# Designing a minibinder for a DUF4268 protein

The target is a DUF4268 domain-containing protein from Poribacteria bacterium.

Target sequence: MAIGTASLQKGGFKQPAFTKGEFVSLFGRNKEATTEKSDVDVRKQYAEDFKAFMEKSHLQFFRQDIVGEIIYIGYLIRKPNQSGIWLYVLVGSGMIAAGLRVLSPKHIDILEKQKKDIQAYFNEELDWRGNGVGISRFGTDLMDVSDRNEQFYFLRKTLETLDFVFRDRVDKLD

Starting binder: MTEEQKKEYREEIRGLFEFVKKILKEYLDEEDKKEIAKEKIKQIDEEKEKMEKENLYDDEEAVDKALSEMNDVLEAVE

In silico complex, binder last:
């Protein structure tokens, strides 16, 4: 099983599933006969398992919060109290994502101007937004234990690649 | 933006309001930061309330202002 490489190839296949609405419908109807309460418990356990998986990474855990139906997990790229910039993971209903949060509109604009150089380090299109940049995996079955390792490697590799690519660029934003 | 992209972005901004507020609340335990943290929590609550009441999540200028305020309040407690 080629864990890290297979996860990147699957990432390319997930670009067409960018629309969140179809993803939620698929998860809530076809995979489970249960209520939304079961979905929240799945996401909480997933987040705990992922944090344990990340204990072997050099990335330093920053914080975790639950906001609405999404669990946010943050990792440091620089001290968070300096610029509103941190690495993140989102765990949603049948969706996972990893990215770099950038709160300042001026900062994200500066980084996006370097988009072509940054993109060269990634095998799939980065999703640039006004509040950050990242990669999402829609249509993810959070209860599929046989796929769990590939999902975790996708998240960790994306975070570590973002850290490597953005670290020096972020340091220059001041 | 499509309707689905707008909905997703709206939820991300809502999440950021709460995430930033939770960070600010940690400064309430620090004697020299307590008062400014209270002020900035109030500022964030008021901005979120305005965004909800006036339905400003599709207004690009209002979103940029909210993001800038989030960054500013974090810098104020550092």
């Amino acid at each position: 099983m080629a864990i890290g490489t297979a996860s990147l190839q699957k990432g390319g296949f997930k670009q067409p599933a960018f629309t969140k609405g179809e993803f939620v419908s698929l998860f809530g109807r076809n995979k489970e006969a249960t209520t939304e309460k079961s979905d929240v418990d799945v996401r909480k356990q997933y987040a705990e398992d992922f944090k344990a998986f990340m204990e072997k990474s050099h990335l330093q855990f920053f914080r975790q919060d639950i906001v609405g139906e999404i669990i946010y997990i943050g990792y440091l790229i620089r001290k968070p109290n300096q610029s509103g910039i941190w690495l993140y993971v989102l765990v949603g209903s049948g969706m996972i994502a990893a990215g770099l949060r950038v709160l300042s509109p001026k900062h994200i604009d500066i980084l996006e101007k370097q988009k072509k150089d940054i993109q060269a380090y990634f095998n799939e299109e980065l999703d640039w937004r006004g509040n950050g940049v990242g990669i999402s995996r829609f249509g993810t079955d959070l209860m599929d234990v046989s796929d769990r390792n590939e999902q975790f490697y996708f998240l960790r590799k994306t975070l570590e690649t973002l850290d490597f690519v953005f670290r020096d660029r972020v340091d220059k934003l001041d | 933006m499509t309707e689905e992209q707008k909905k997703e972005y709206r939820e991300e901004i809502r999440g950021l309001f709460e995430f930033v507020k939770k960070i600010l609340k940690e400064y309430l335990d620090e004697e020299d930061k307590k008062e400014i943290a209270k002020e900035k929590i109030k500022q964030i609550d008021e901005e979120k309330e305005k965004m909800e009441k006036e339905n400003l999540y599709d207004d690009e200028e209002a979103v940029d202002k909210a993001l800038s305020e989030m960054n500013d309040v974090l810098e104020a407690v550092e």

Every structure and binding outcome here comes from computation, not from experiment.

## 1. What does Q5->E + E8->Y do to the starting binder?

Prediction: binding is much stronger. Binder E8 only grazed the target, whereas Y8 packs against target I70, G92, G94, M95 and F138 and hydrogen-bonds to S93 and the G94 backbone. E5 also reaches target F138, and the pose shifts. An aromatic ring with a hydroxyl plausibly suits this mix of greasy side chains and exposed backbone, though the substitutions share the credit. This design becomes the parent.

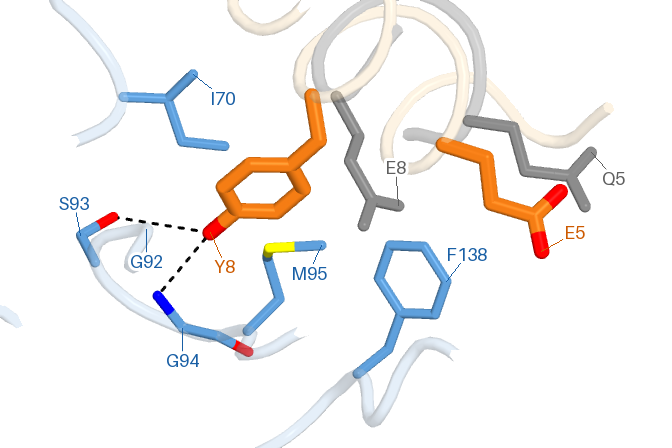
E8->Y + Q5->E near target I70, M95 and F138, with the old binder laid onto the new pose; old side chains are gray, new ones orange and target residues blue. Here and below, any dashes link polar atoms that lie close in one sampled model; a bond that most other predictions lack is treated as absent in the text.

## 2. How does the parent respond to D64->N + N71->H?

Prediction: binding is about the same, so the parent stays. Binder position 64 has no steady target contact either way. H71 keeps the packing on target L103 and S104 but drops the hydrogen bond to the S104 backbone, which suggests that bond is dispensable.

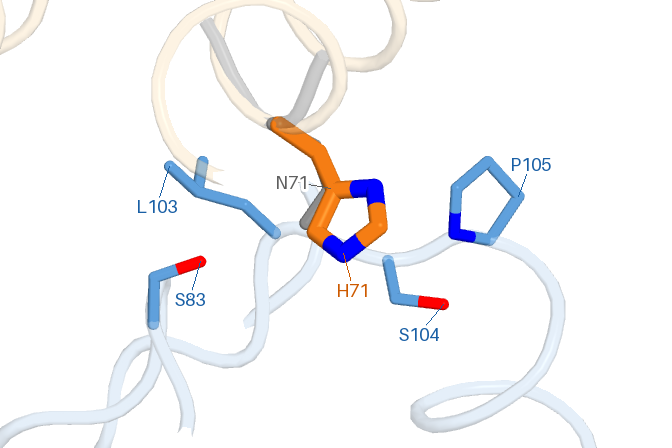
N71->H beside target L103, S104 and P105.

## 3. What comes of E4->M + S68->M?

Prediction: the modelled interface deteriorates sharply, and the parent is kept. The methionines find new packing, M4 on target F138 and M68 on P105. However, binder Y8 loses its packing and hydrogen bond at target G94, which may outweigh those gains.

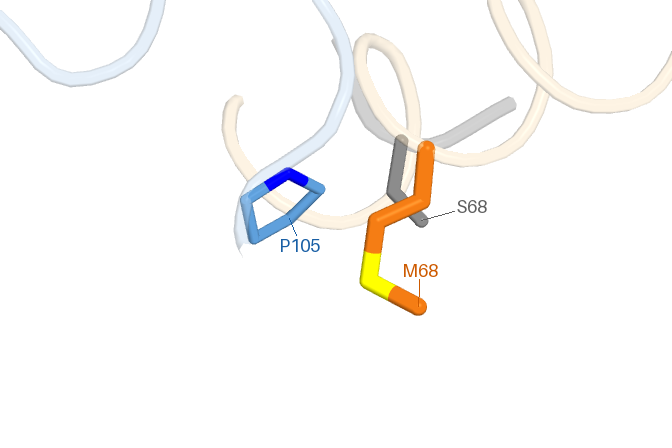
S68->M beside target P105.

## 4. Does E11->D + E26->S change binding?

Prediction: binding is far weaker, and the design is dropped. Binder D11 still touches target I70, but S26 gives up glutamate's salt bridge to target R63. That lost charge pair is a likely cost, although the shorter side chain at 11 may contribute.

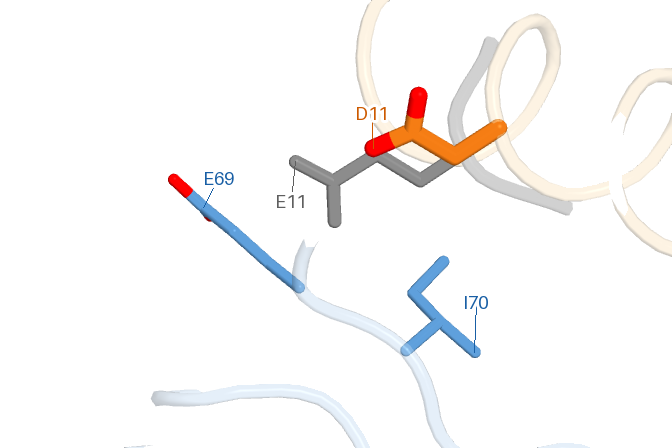
E11->D near target E69 and I70.

## 5. What happens with E12->F + I13->A?

Prediction: the pair is highly damaging, so the parent stands. Binder F12 packs on target L90, R101 and G130 but cannot replace E12's salt bridge to R101. This arginine-bearing surface probably prefers an acid. Position 13 has no steady target contact, so any effect there would be indirect.

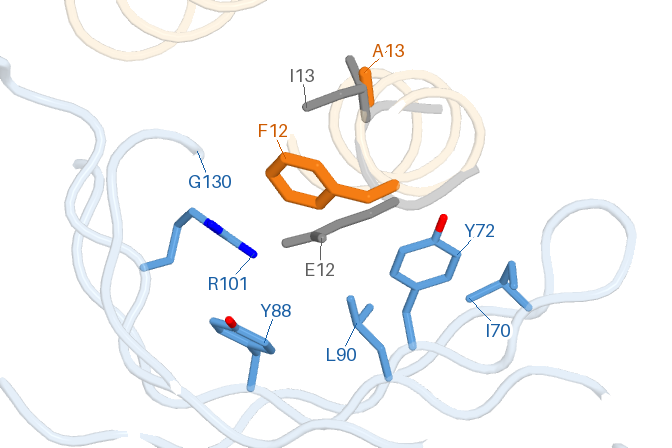
E12->F + I13->A, with target L90, R101 and G130.

## 6. How does K7->V + Y9->A fare?

Prediction: binding weakens greatly, and neither substitution is kept. Binder Y9 lay against target R129 and G130, and alanine is too short to reach them. Position 7 makes no steady contact before or after, leaving the missing ring as the likelier cause.

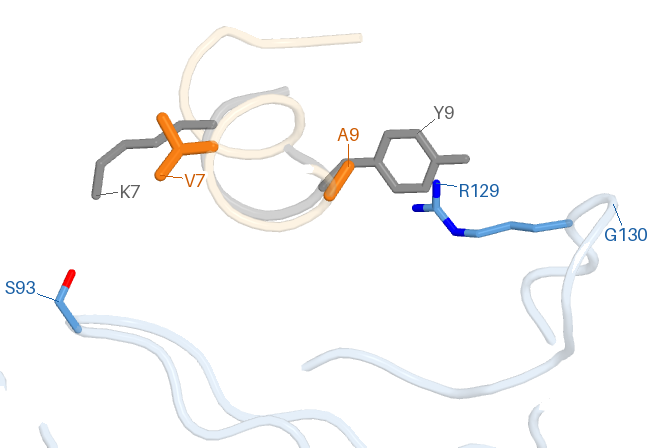
Y9->A + K7->V, with target S93, R129 and G130.

## 7. What is the effect of K22->G + E78->Q?

Prediction: the modelled interface improves. Binder G22 gives up lysine's salt bridge to target D65, while position 78 trades packing on target N81 for S83. Binder I23 and L74 now both pack on target W86. Removing the lysine may let the helices settle against that tryptophan, but neither substitution is tested alone. This design is the new parent.

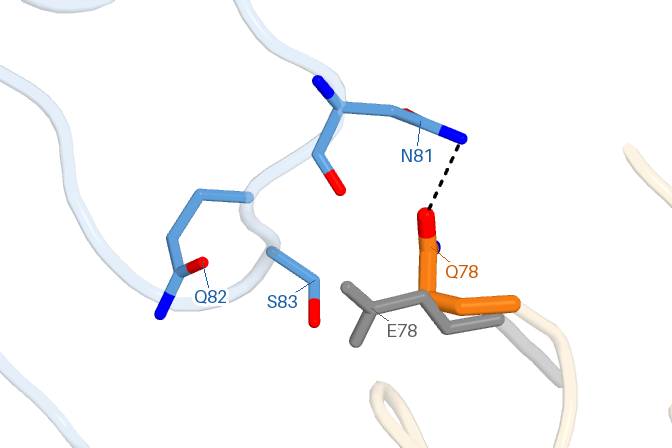
E78->Q near target N81, Q82 and S83.

## 8. Where does Y9->F + V77->I lead?

Prediction: binding is weaker, so design 7 remains the parent. The pose shifts, and binder F9 lacks the tyrosine's contacts with target R129 and G130. Position 77 has no steady target contact in either form. The hydroxyl may help hold the ring in place.

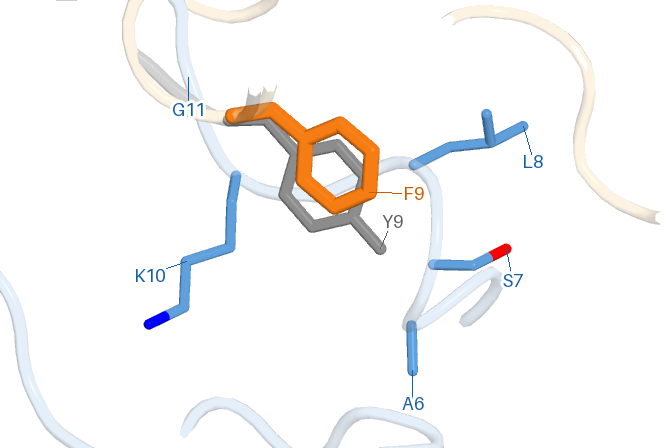
Y9->F, with the old binder laid onto the new pose and target A6, S7, L8, K10 and G11 drawn.

## 9. What about E11->L + D64->N?

Prediction: the pair is tolerated, without displacing the parent. Binder L11 still packs on target I70, though the backbone hydrogen bond to target Y72 goes. N64 again makes no steady contact. Position 11 seems not to need a charge.

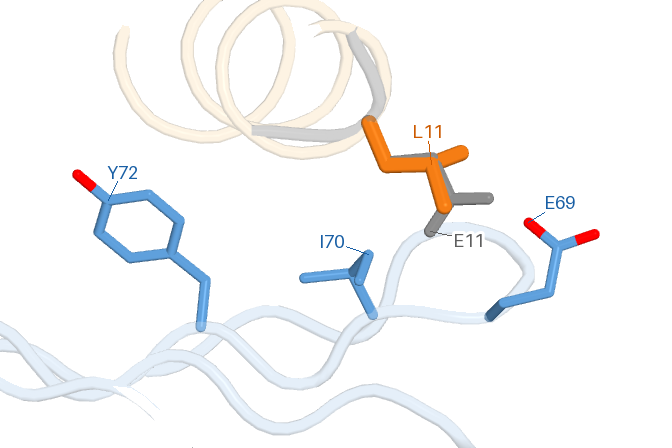
E11->L near target E69, I70 and Y72.

## 10. Does E18->K + N71->H make a difference?

Prediction: binding barely changes, and the parent stays. Binder K18 keeps the contact with target V67, adds D65 and hydrogen-bonds to the I66 backbone. H71 again packs on target L103 and S104 without the backbone bond. The extra contacts bring no evident net benefit.

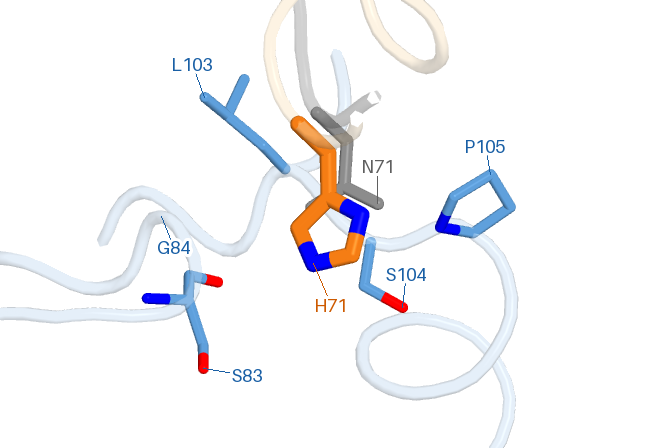
N71->H with target S83, L103 and S104.

## 11. How does E5->Q + I23->E play out?

Prediction: binding is much weaker, and the design is set aside. Binder Q5 still packs on target F138. E23 gains a salt bridge to target R63 but abandons isoleucine's packing on F62 and W86. The pose shifts, and binder L74 also leaves W86. A charge pair appears to be a poor trade for this hydrophobic contact.

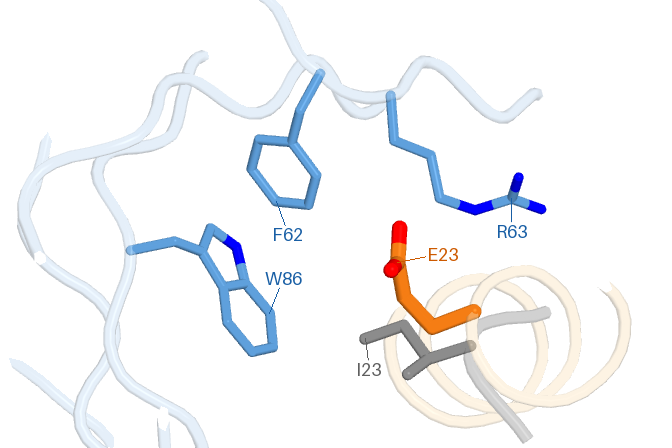
I23->E near target F62, R63 and W86.

## 12. What follows from I23->D + L67->K?

Prediction: the modelled interface deteriorates badly, leaving the parent in place. Binder D23 also swaps target F62 and W86 for a salt bridge to R63. K67 keeps leucine's contacts with target G130 and N131 and adds a hydrogen bond to the G130 backbone. Lost aromatic contacts are again the likelier problem.

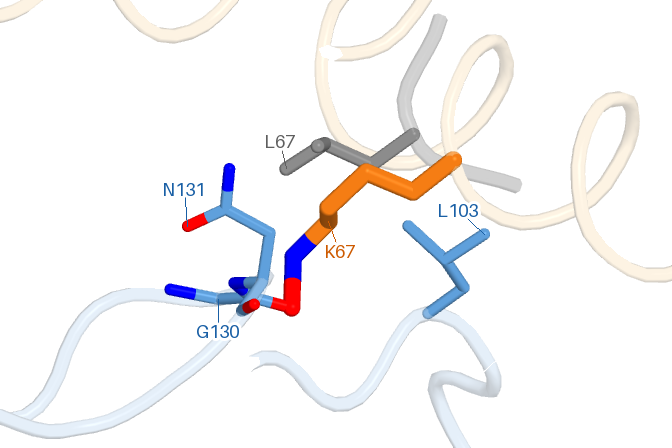
L67->K near target L103, G130 and N131.

## 13. How does the interface take V20->F + Q78->N?

Prediction: binding is far weaker, so both are discarded. Binder F20 packs on target W86 and L103, which valine only brushed, and N78 hydrogen-bonds to target S83. Yet binder L16 and I23 lose W86, suggesting that the bulky ring crowds out its neighbours.

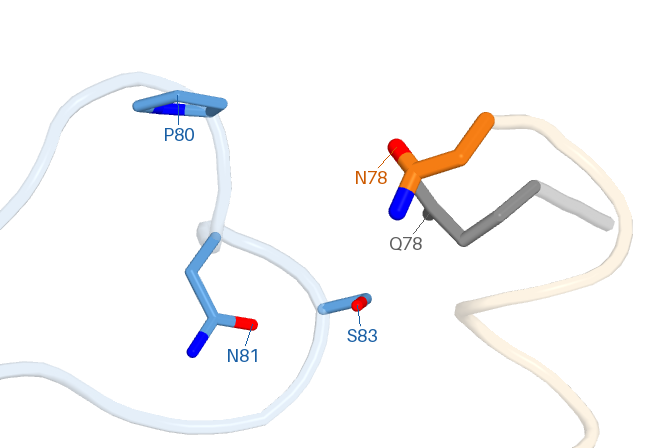
Q78->N near target P80, N81 and S83.

## 14. What does E12->Y + I23->E bring?

Prediction: the combination is severely damaging, and the parent holds. Binder Y12 packs on target Y72, Y88, L90 and R101 and hydrogen-bonds to R101, but the salt bridges to R101 and R129 vanish. E23 again exchanges target F62 and W86 for R63. Either loss could explain the result.

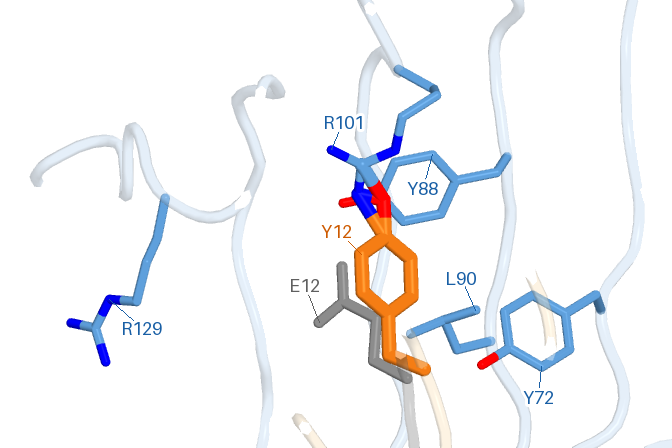
E12->Y among target Y72, Y88, L90, R101 and R129.

## 15. What is the outcome of Y9->F + M70->R?

Prediction: binding drops steeply, and the parent is retained. In a shifted pose, binder F9 touches target R129 and F138 but not G130. R70 hardly reaches target L103, where methionine packed. A charged side chain probably suits that leucine poorly, though both substitutions may contribute.

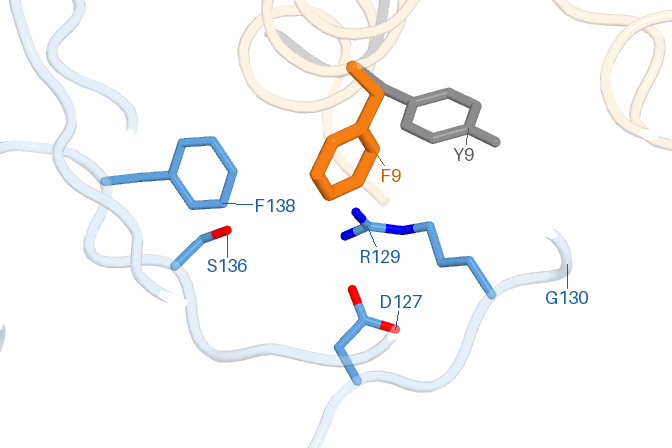
Y9->F near target R129, G130 and F138.

## 16. How does Y9->Q + L67->F compare with the parent?

Prediction: binding is weaker, so the parent is unchanged. Binder Q9 only skims target R129. F67 leaves target G130 and gains R101 and L103, while binder L16 loses R101 and M70 loses L103. The new ring seems to take over existing contacts without making up for the tyrosine.

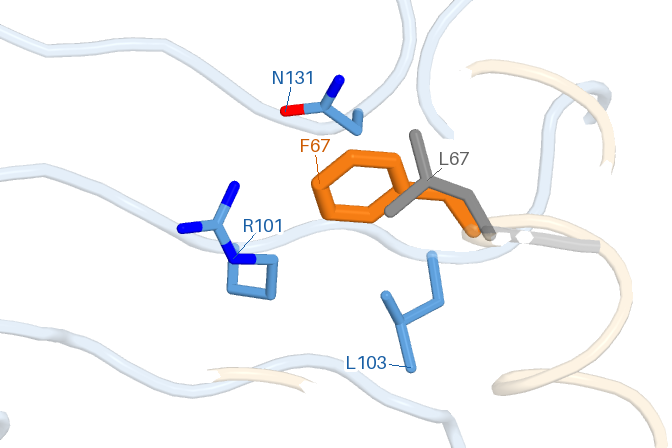
L67->F near target R101, L103 and N131, with the old binder laid onto the new pose.

## 17. What happens with Y9->E + I23->H?

Prediction: the modelled interface is much poorer, and the design is not kept. Despite its opposite charge, binder E9 scarcely contacts target R129. H23 retains target F62 but loses W86, and the pose shifts. Polar replacements apparently fail to supply the packing at these positions.

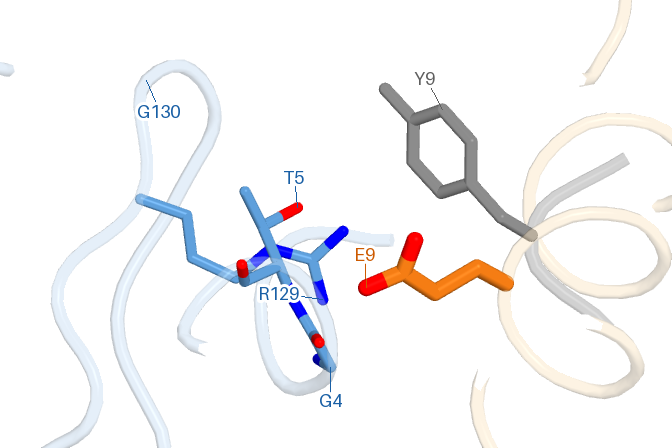
Y9->E with target R129 and G130.

## 18. What does E4->Q + E11->M do?

Prediction: binding is essentially unchanged, and the parent stays. Binder Q4 still packs on target F138, and M11 on target I70. Both positions seem to contribute through packing more than through charge.

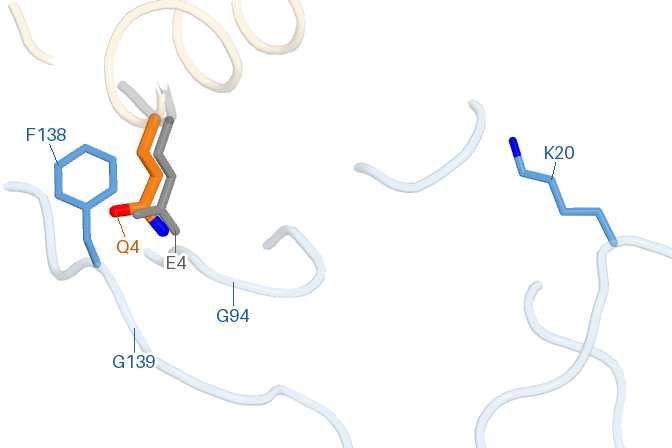
E4->Q near target G94, F138 and G139.

## What this target wants from a binder

The best design is design 7, which carries Q5->E + E8->Y + K22->G + E78->Q. Its modelled interface is confident, and its predicted binding is much stronger than the starting binder's.

Final binder: MTEEEKKYYREEIRGLFEFVKGILKEYLDEEDKKEIAKEKIKQIDEEKEKMEKENLYDDEEAVDKALSEMNDVLEAVQ

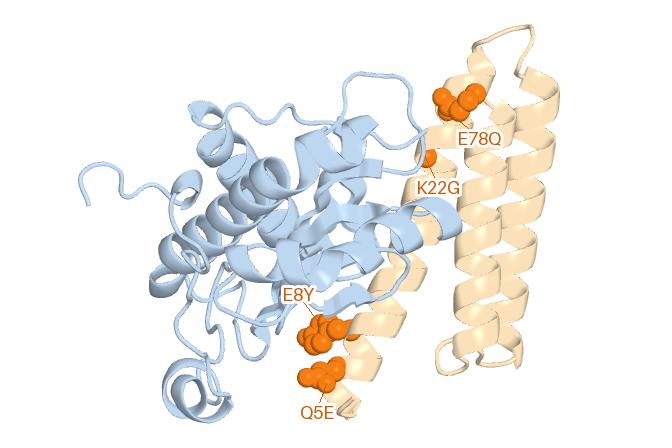
The final complex, with the target pale blue, the binder pale orange and side chains that differ from the start as orange spheres.

Substitutions came in pairs, so preferences at single positions are inferences. Along the binder's first helix, the predictions favor tyrosine at 8, against target I70, G94, M95 and F138, and tyrosine at 9, against R129 and G130. They favor glutamate at 12 for target R101 and R129, and at 26 for R63. Between these, hydrophobic L16, F19 and I23 cover the area around target W86, with I23 also on F62 and glycine accommodated at 22.

On the third helix, the predictions favor keeping L67 by target G130 and N131, M70 on L103 and L74 on W86. Binder positions 4, 18, 64 and 71 accept the alternatives tried, and 11 accepts leucine or methionine.

They disfavor replacing Y9, acids or histidine at 23, aromatics at 12, a bulky ring at 20 and arginine at 70. New contacts repeatedly fail to improve predicted binding when they come at the expense of these core interactions.